Client: The target is the Sm domain of zebrafish Protein LSM12 homolog B.

Target sequence: APGPGEYFSVGSHVSCLTCLGQRLQGEVVAFDYPSKMLTLKCAPSSGKPNLSDVMLVNLAYVSEVDII

Starting antibody Fv, each chain numbered sequentially: VH: QVQLVQSGAEVKKPGASVKVSCKAFGYTSPNQPTHWVRQAPGQGLEWVGWIRFDNGKTNYAQKFQGRVTMTRDTSISTAYMELSRLRSDDTAVYYCARLFHGEQQGPIWGQGTMVTVSS VL: DIQMTQSPSSVSASVGDRVTIACRASESVIFFLNWYQQRPGKAPQLLIYAADELESGVPSRFSGSGSGTDFTLTINSLQPEDFATYYCQQSFGGRRTFGGGTKLEIK

Predicted starting complex, target first:
């Protein structure tokens, strides 16, 4: 049976292209297969060290994903 | 609202090269790749590769590695696909496309460019 | 390269029938699997993305299912406009591979 890390391991780095043309990069914190939701820890929009933005990405609206 | 317009049909001899253009009209994101897909007469769809407008990065299907070159000119919003050392089984319609999906925007295809390779 | 195998290569059916088309990937594509419809002389049109998500404007008689390596497109109650060729396409990892196609013909 597929486990949480079968497709996206926690700690992996991924790059996504959304249907709106945004490119998102980050470290995988969680992945929920039934909802297709990926949680990424990303560089903060503020630019401050020791802070991270957390983003929820619906992979159904991602046209391209790469594991880096 | 976005439209992709391709160059006209080409007739080539085996061993030659062909360069097909794809001009984007309307708003486009520079991060989005332009894909190339071909279809031989009566046959299925075959992905050739993509090029990103923002940085010129490319990704080619293994079958075309070494024979295809994709470039772009950002000043005129145009992507190019060049296929070298043509052979008769390269005869196909070549499409450019933006292949994303979802409620906000669906895929956008060019009209196709027929390339005929015959001796 | 991830290989995509479609079956059957063609199917003959009548208006009102239910049709299923299978697609198998040589390695897991998770749910990064799309279905396209192509009518003669036209560019392909997207039906299903992410294995089971219906593209906007596509009739609800179309549905997709599957994950990993095994996927199915189902068309319930065929209509005359559904006679076309259907392709699966994997989109995992930025590369794209199409299946060989399934031609759906009127019986």
């Amino acid at each position: 049976a597929p486990g949480p890390g079968e497709y996206f391991s926690v700690g992996s780095h991924v790059s996504c292209l959304t249907c709106l043309g945004q490119r998102l990069q980050g470290e995988v914190v969680a992945f929920d297969y039934p909802s297709k939701m990926l949680t990424l820890k990303c560089a903060p929009s503020s630019g401050k060290p020791n802070l991270s933005d957390v983003m929820l990405v619906n992979l159904a609206y991602v046209s391209e994903v790469d594991i880096i | 609202q976005v439209q992709l317009v391709q160059s006209g049909a080409e007739v080539k001899k085996p061993g030659a090269s062909v360069k097909v253009s794809c001009k984007a009209f309307g708003y486009t994101s520079p991060n989005q790749p332009t894909h190339w897909v071909r279809q031989a007469p009566g046959q299925g769809l075959e992905w050739v590769g993509w090029i990103r407008f923002d940085n010129g990065k490319t990704n080619y299907a293994q079958k075309f590695q070494g024979r295809v070159t994709m470039t772009r000119d950002t000043s005129i919003s145009t992507a190019y696909m060049e296929l070298s050392r043509l052979r008769s089984d390269d005869t196909a319609v070549y499409y450019c496309a933006r292949l994303f999906h979802g409620e906000q925007q669906g895929p956008i295809w060019g009209q196709g460019t027929m390339v005929t390779v015959s001796s | 390269d991830i290989q995509m195998t479609q079956s059957p290569s063609s199917v003959s059916a009548s208006v009102g029938d239910r049709v299923t088309i299978a697609c198998r990937a040589s390695e897991s594509v998770i749910f990064f699997l799309n279905w396209y419809q192509q009518r003669p002389g036209k560019a392909p049109q997207l039906l299903i993305y992410a294995a089971d998500e219906l593209e906007s404007g596509v009739p609800s008689r179309f549905s997709g299912s599957g994950s990993g390596t095994d996927f199915t497109l189902t068309i319930n109650s065929l209509q005359p406009e559904d006679f076309a060729t259907y392709y699966c396409q994997q989109s995992f990892g930025g590369r794209r591979t199409f299946g060989g196609g399934t031609k759906l013909e009127i019986k």

Consultant: Every structure and binding effect discussed here is inferred by computation rather than measured.

Client: What do heavy Gln105Glu and light Phe31Leu do in the first round?

Consultant: Predicted binding is about the same, so the starting design remains the template, the best design so far. Light Phe31 lies against target Phe31, Tyr33, Lys36 and Leu59; leucine keeps Lys36 and Leu59 but loses the aromatic partners. Heavy 105 has no steady contact either way. New interactions elsewhere, including a salt bridge from heavy Lys57 to target Asp66, may compensate.

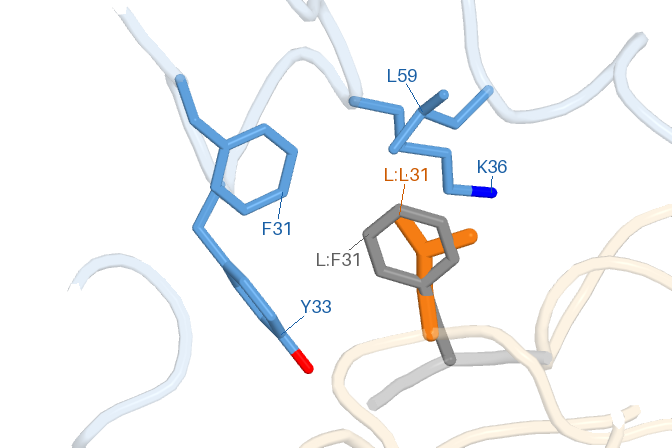
Light Phe31Leu, with the old side chain gray, the new one orange, and target Phe31, Tyr33, Lys36 and Leu59 blue. Only one of the repeated predictions is pictured each time, with dashes for its possible hydrogen bonds; a bond that most other predictions lack is treated as absent in the text.

Client: How about heavy Asn31Lys with heavy Phe100Val?

Consultant: That is a predicted loss. In the template, heavy Asn31 rests on target Arg23 and hydrogen-bonds to it through the backbone, while heavy Phe100 touches target Cys19. The variant cannot be placed reliably, so its contacts offer no explanation.

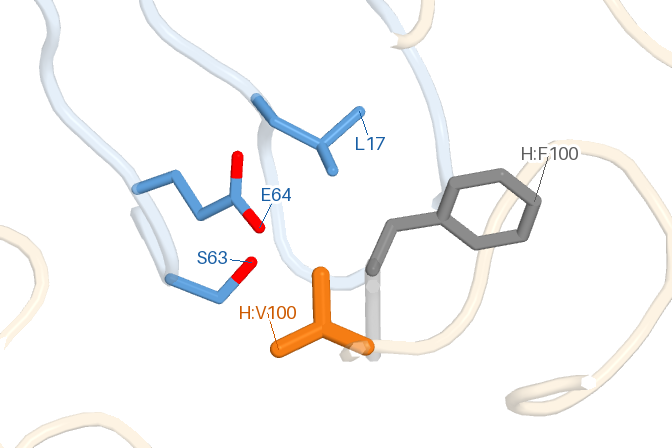
Heavy Phe100Val near target Leu17, Ser63 and Glu64, with the old binder overlaid on the new pose.

Client: And heavy Pro33Met with heavy Phe100His?

Consultant: The pair comes out behind in the prediction. Heavy Pro33 normally meets target Leu17. Losing its rigid ring, or putting a more polar side chain beside target Cys19, could be responsible, but the new binding geometry is too uncertain to tell.

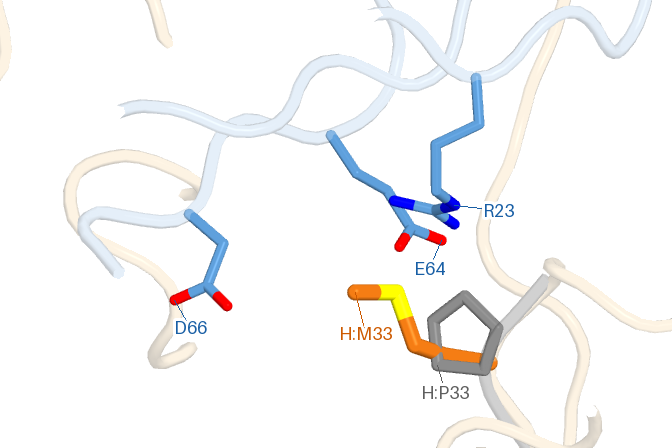
Heavy Pro33Met near target Arg23, Glu64 and Asp66, with the old binder superimposed on the new pose.

Client: What happens with light Ser28Ile and light Phe92Ile?

Consultant: They bring a predicted gain, and both enter the template. Light Ser28 only grazes target Tyr7, whereas isoleucine settles against Tyr7 and Pro2. At light 92, the smaller side chain largely withdraws from target Val65. The added hydrophobic contact at light 28 is a plausible cause, though this round does not separate the mutations.

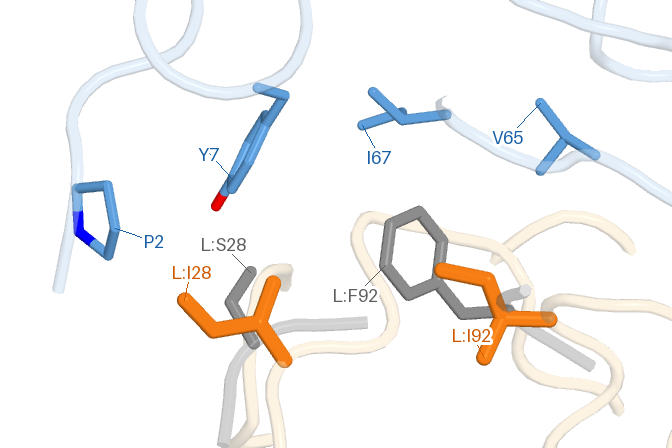
Light Ser28Ile and Phe92Ile with target Pro2, Tyr7, Val65 and Ile67.

Client: What about light Ala50Gln?

Consultant: Predicted binding is weaker. Light Ala50 fits against target Lys36 and Ala60, its backbone hydrogen-bonding to the lysine. Glutamine bonds to target Lys36 and the Leu59 backbone, but the antibody shifts, and heavy His101 loses its bond to target Ala60. The site probably has too little room for a long side chain.

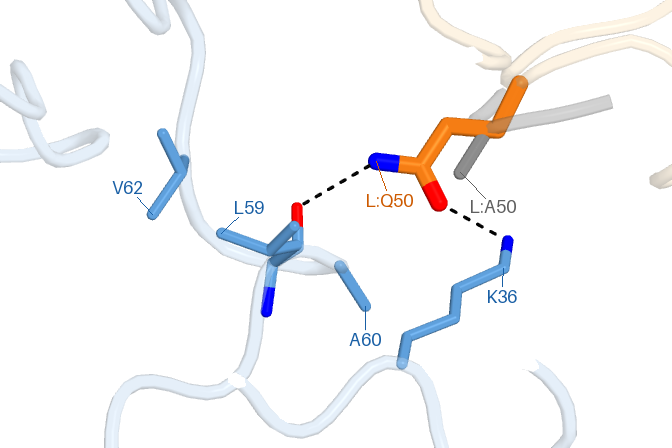
Light Ala50Gln among target Lys36, Leu59, Ala60 and Val62.

Client: How does heavy Gln105Ile fare?

Consultant: It comes out level in the prediction and is not kept. Glutamine has no lasting contact, and isoleucine merely brushes target Leu20, which suggests a peripheral position.

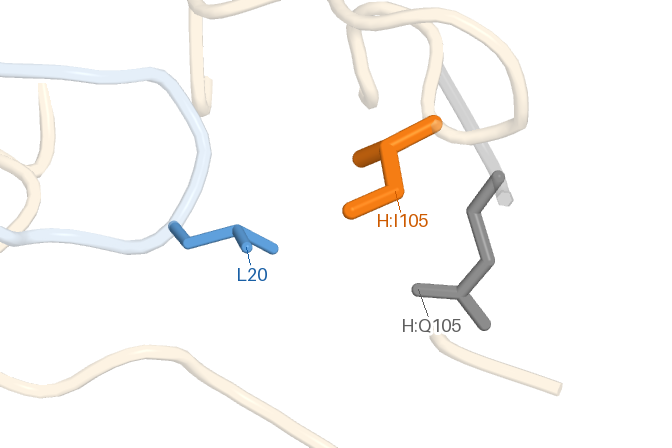
Heavy Gln105Ile beside target Leu20.

Client: And heavy Phe100Val on its own?

Consultant: Predicted binding is stronger, and valine joins the template. Both side chains contact target Cys19, but with valine, heavy Gln32 also reaches target Leu17. A compact hydrophobic residue may let the neighbouring loops seat better. The earlier loss involving this mutation came with heavy Asn31Lys and a different template.

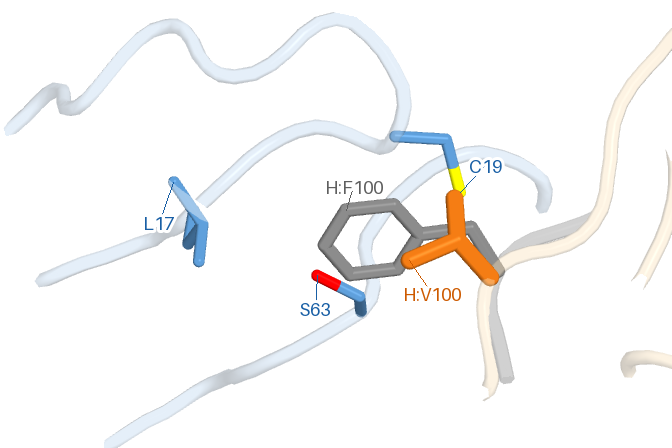
Heavy Phe100Val with target Leu17, Cys19 and Ser63.

Client: This round combines heavy Asn31Lys and light Val29Ile. What is the result?

Consultant: A predicted loss. Heavy Asn31 now sits against target Gly21, while lysine only skims Gly21 and Leu17. Light 29 makes no steady contact as either residue. Lysine's positive charge may be unwelcome near target Arg23, although a change within the light loop could also contribute.

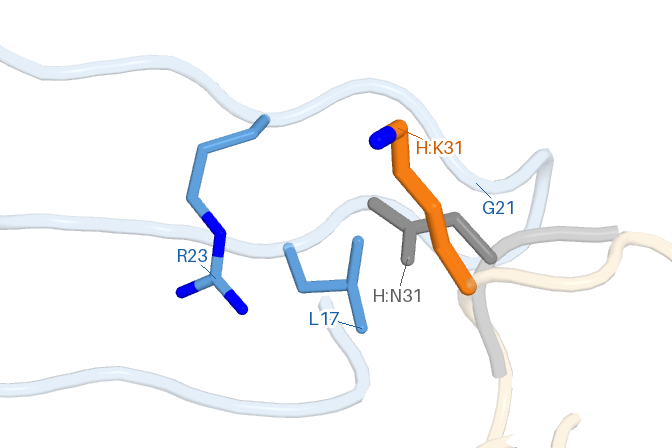
Heavy Asn31Lys near target Leu17, Gly21 and Arg23.

Client: What of heavy Arg52Tyr with heavy Gly102Ile?

Consultant: Predicted binding is far weaker. Heavy Arg52 lies close to the like-charged target Arg23, and heavy Gly102 lightly touches target Tyr61. No dependable arrangement emerges for the variant. Any relief from repulsion may be outweighed by added bulk or by losing a flexible glycine in heavy CDR3.

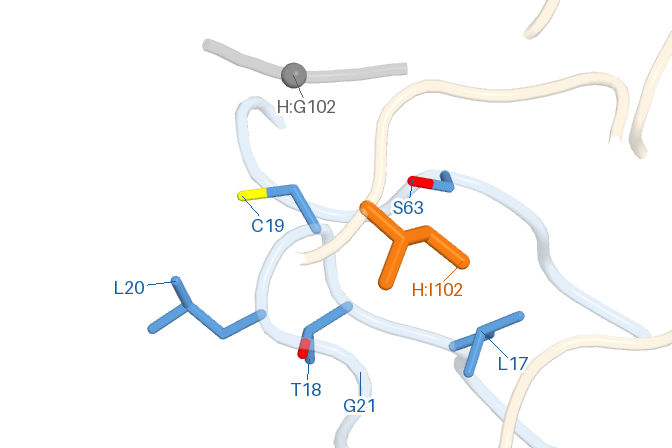
Heavy Gly102Ile near target Leu17 through Gly21 and Ser63, with the old binder overlaid on the new pose.

Client: And heavy Asn31Phe with light Ile30Trp?

Consultant: This gives a large predicted loss. In the template, heavy Asn31 meets target Gly21, and light Ile30 nestles against target Tyr7 and Phe8. Tryptophan may be too bulky for that aromatic patch, but the variant's placement is too uncertain to show it.

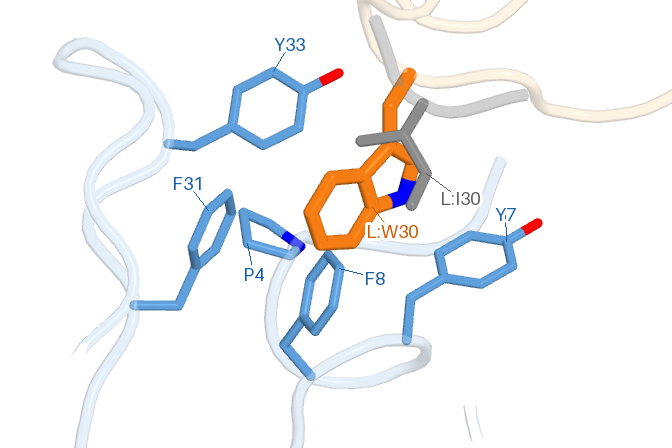
Light Ile30Trp with target Pro4, Tyr7, Phe8, Phe31 and Tyr33.

Client: What do heavy Val100Phe and light Ile30Phe do together?

Consultant: They come out far behind in the prediction. Light Phe30 keeps target Phe8 but trades Tyr7 for Pro4 and Tyr33, and light Ile28 also loses target Tyr7. Heavy Phe100 hardly reaches target Cys19, while heavy Gln32 loses hydrogen bonds to target Cys19 and Ser63. Undoing the valine probably explains part of this, and crowding at light 30 may add to it.

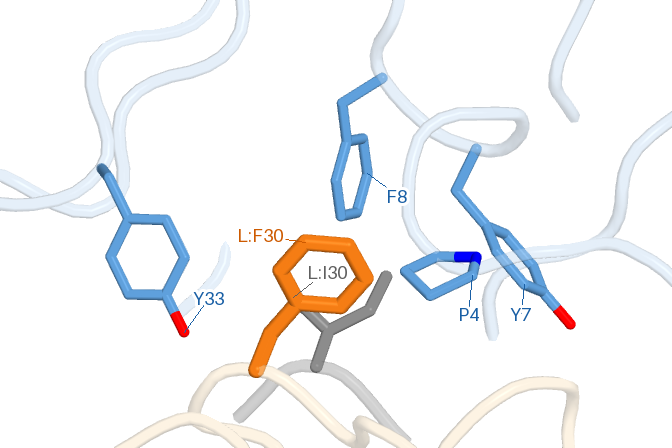
Light Ile30Phe with target Pro4, Tyr7, Phe8 and Tyr33.

Client: How does heavy Asn31Phe do alone?

Consultant: Predicted binding is essentially unchanged, so asparagine stays. Phenylalanine exchanges contact with target Gly21 for contact with Arg23, including a hydrogen bond from its own backbone. This tolerance points to light Ile30Trp, or the combination, as the source of the earlier large loss.

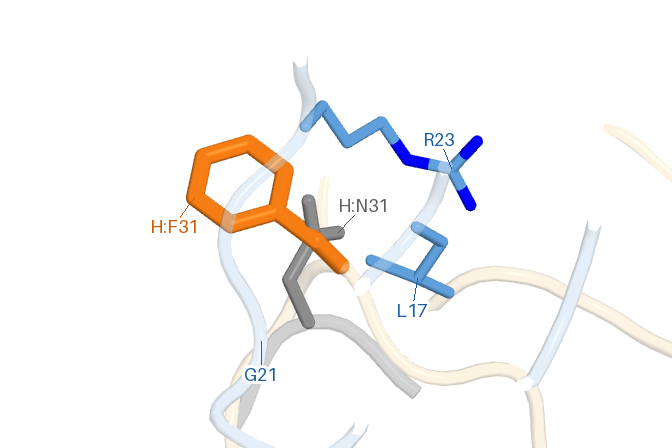
Heavy Asn31Phe near target Leu17, Gly21 and Arg23.

Client: And light Phe31Leu alone?

Consultant: Here it is a predicted loss. Leucine retains target Tyr33, Lys36 and Leu59 but misses target Phe31. Farther away, light Gly93 and Arg96 lose their hydrogen bonds to the target backbone. The aromatic ring seems to fill this patch better, though the level first round suggests that its value depends on the surrounding sequence.

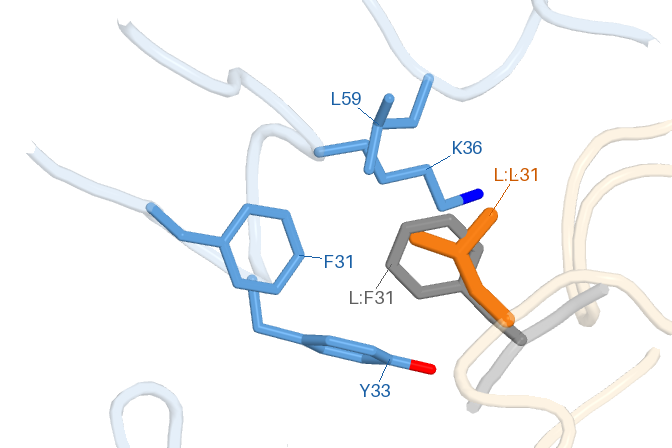
Light Phe31Leu with target Phe31, Tyr33, Lys36 and Leu59.

Client: What follows from heavy His101Pro with light Ser91His?

Consultant: The prediction is a draw, and neither is kept. Proline gives up histidine's contact with target Cys19 and its hydrogen bond to the Ala60 backbone, just grazing Leu20. Light 91 goes from a faint touch on target Ser63 to close contact and a bond with its backbone. The effects may cancel.

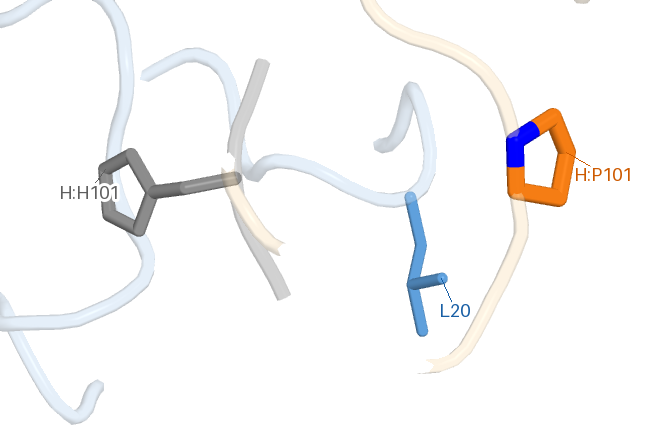
Heavy His101Pro beside target Leu20, with the old binder superimposed on the new pose.

Client: How about heavy Asn31Lys with light Ile28Ser?

Consultant: The variant falls behind in the prediction. Serine surrenders isoleucine's hold on target Pro2 and most of its contact with Tyr7, and lysine again makes only glancing contacts around target Gly21. Either could matter. Every variant with heavy Lys31 has lost ground, but always alongside another mutation.

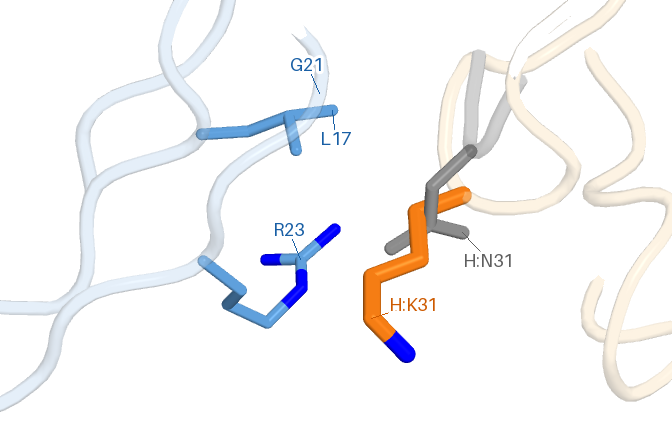
Heavy Asn31Lys with target Leu17, Gly21 and Arg23.

Client: What does light Arg96Thr do?

Consultant: It weakens predicted binding. Arginine hydrogen-bonds to the backbone of target Ser63, whereas threonine has no stable contact. Threonine can form hydrogen bonds too, but it is probably too short to span this gap.

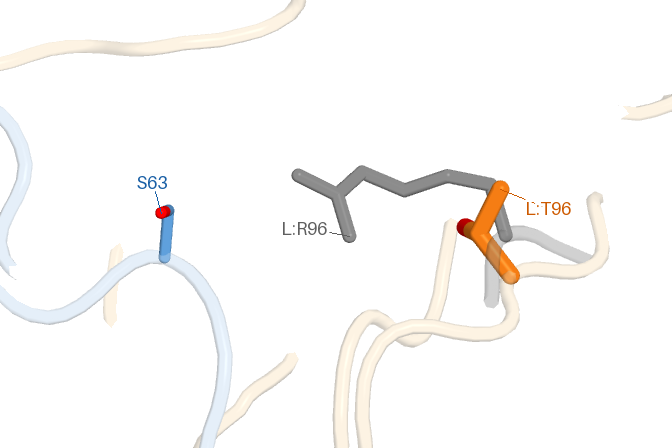
Light Arg96Thr near target Ser63.

Client: And light Ile28Leu with light Phe31Leu?

Consultant: That is probably a predicted loss, with some doubt. Light Leu28 keeps target Tyr7 but releases Pro2, and light Leu31 again falls short of target Phe31. The bond from light Arg96 to target Ser63 also disappears. This resembles light Phe31Leu alone, so it says little about leucine at light 28.

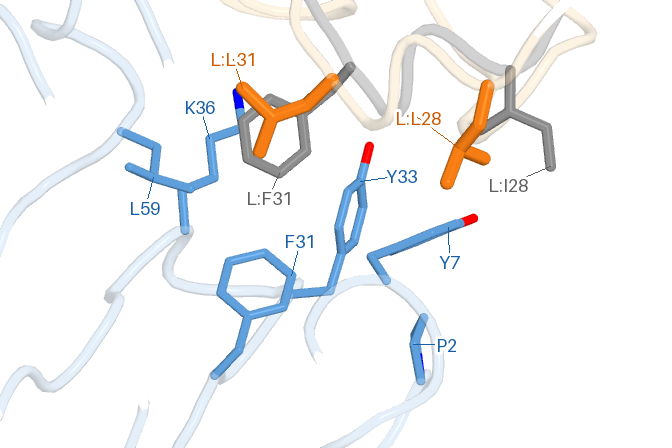
Light Ile28Leu and Phe31Leu with target Pro2, Tyr7, Phe31, Tyr33, Lys36 and Leu59.

Client: How does light Glu53Gln compare?

Consultant: Predicted binding holds about steady, and the template stands. The salt bridge to target Lys36 gives way to faint contact with Lys36 and Ala60. Neighbouring light Asp52 also pairs with that lysine, which may make the glutamate's charge dispensable.

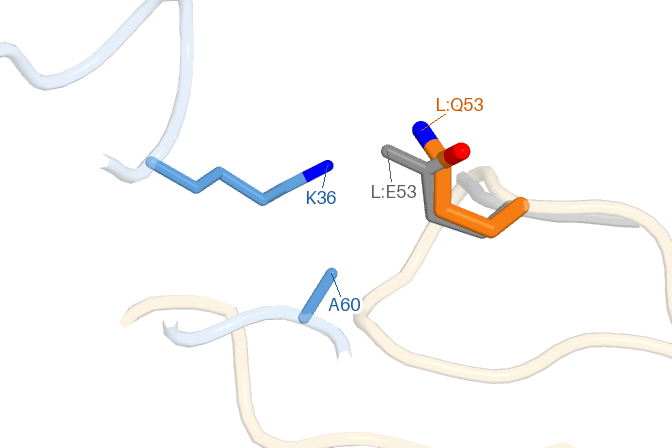
Light Glu53Gln near target Lys36 and Ala60.

Client: What about light Gly93Lys?

Consultant: It comes out slightly ahead in the prediction and is carried forward. Both residues make the same backbone-to-backbone hydrogen bond with target Val65. Elsewhere, the backbone of light Gly68 gains a bond to target Tyr7. The lysine side chain has no clear partner, so its contacts do not explain the small gain.

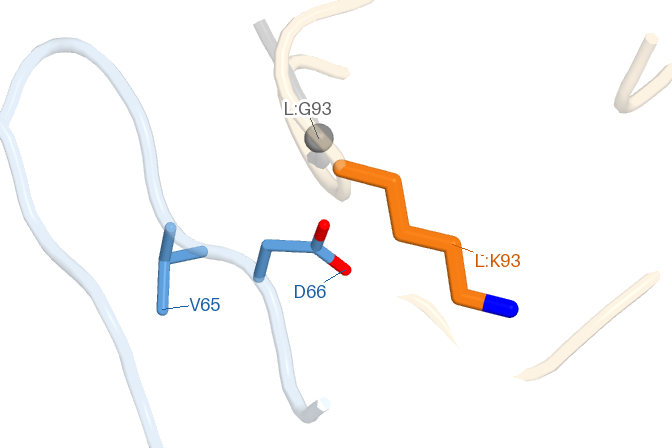
Light Gly93Lys beside target Val65 and Asp66.

Client: Which design is best overall?

Consultant: The one carrying heavy Phe100Val and light Ser28Ile, Phe92Ile and Gly93Lys. Its predicted binding is far stronger than the starting design's, with moderate confidence in the modelled interface.

Its sequence: VH: QVQLVQSGAEVKKPGASVKVSCKAFGYTSPNQPTHWVRQAPGQGLEWVGWIRFDNGKTNYAQKFQGRVTMTRDTSISTAYMELSRLRSDDTAVYYCARLVHGEQQGPIWGQGTMVTVSS VL: DIQMTQSPSSVSASVGDRVTIACRASEIVIFFLNWYQQRPGKAPQLLIYAADELESGVPSRFSGSGSGTDFTLTINSLQPEDFATYYCQQSIKGRRTFGGGTKLEIK

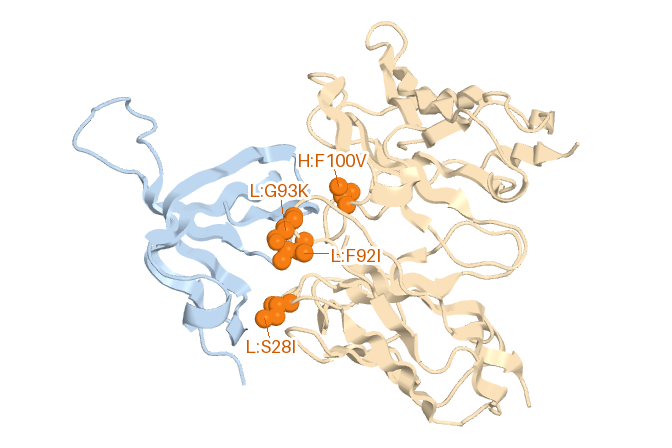
The whole final complex, with the target pale blue, the binder pale orange, and side chains that differ from the start as orange spheres.

Client: So what does this target want from a binder?

Consultant: The predictions favor hydrophobic side chains of well-matched size. On the light chain, that means isoleucines at 28 and 30 against the target's Tyr7 and Phe8 patch, and phenylalanine at 31 reaching target Phe31. Light Phe32, never varied, covers target Phe8, Leu59, Val62 and Val65. Compact residues are favored at light 50, where alanine meets target Lys36 and Ala60, and at heavy 100, where valine meets target Cys19.

Around these, the predictions favor light Arg96 for its long reach to the target Ser63 backbone and, slightly, lysine at light 93. Hydrogen bonds from heavy Gln32 and the salt bridge from light Asp52 to target Lys36 also support the modelled interface, though neither residue is varied. Heavy 105 and light 53 appear tolerant.

They argue against glutamine at light 50, threonine at light 96 and, in the later template, leucine at light 31. On the less direct evidence of paired mutations, they also discourage large aromatics at light 30, lysine at heavy 31, and the heavy combinations Pro33Met with Phe100His and Arg52Tyr with Gly102Ile.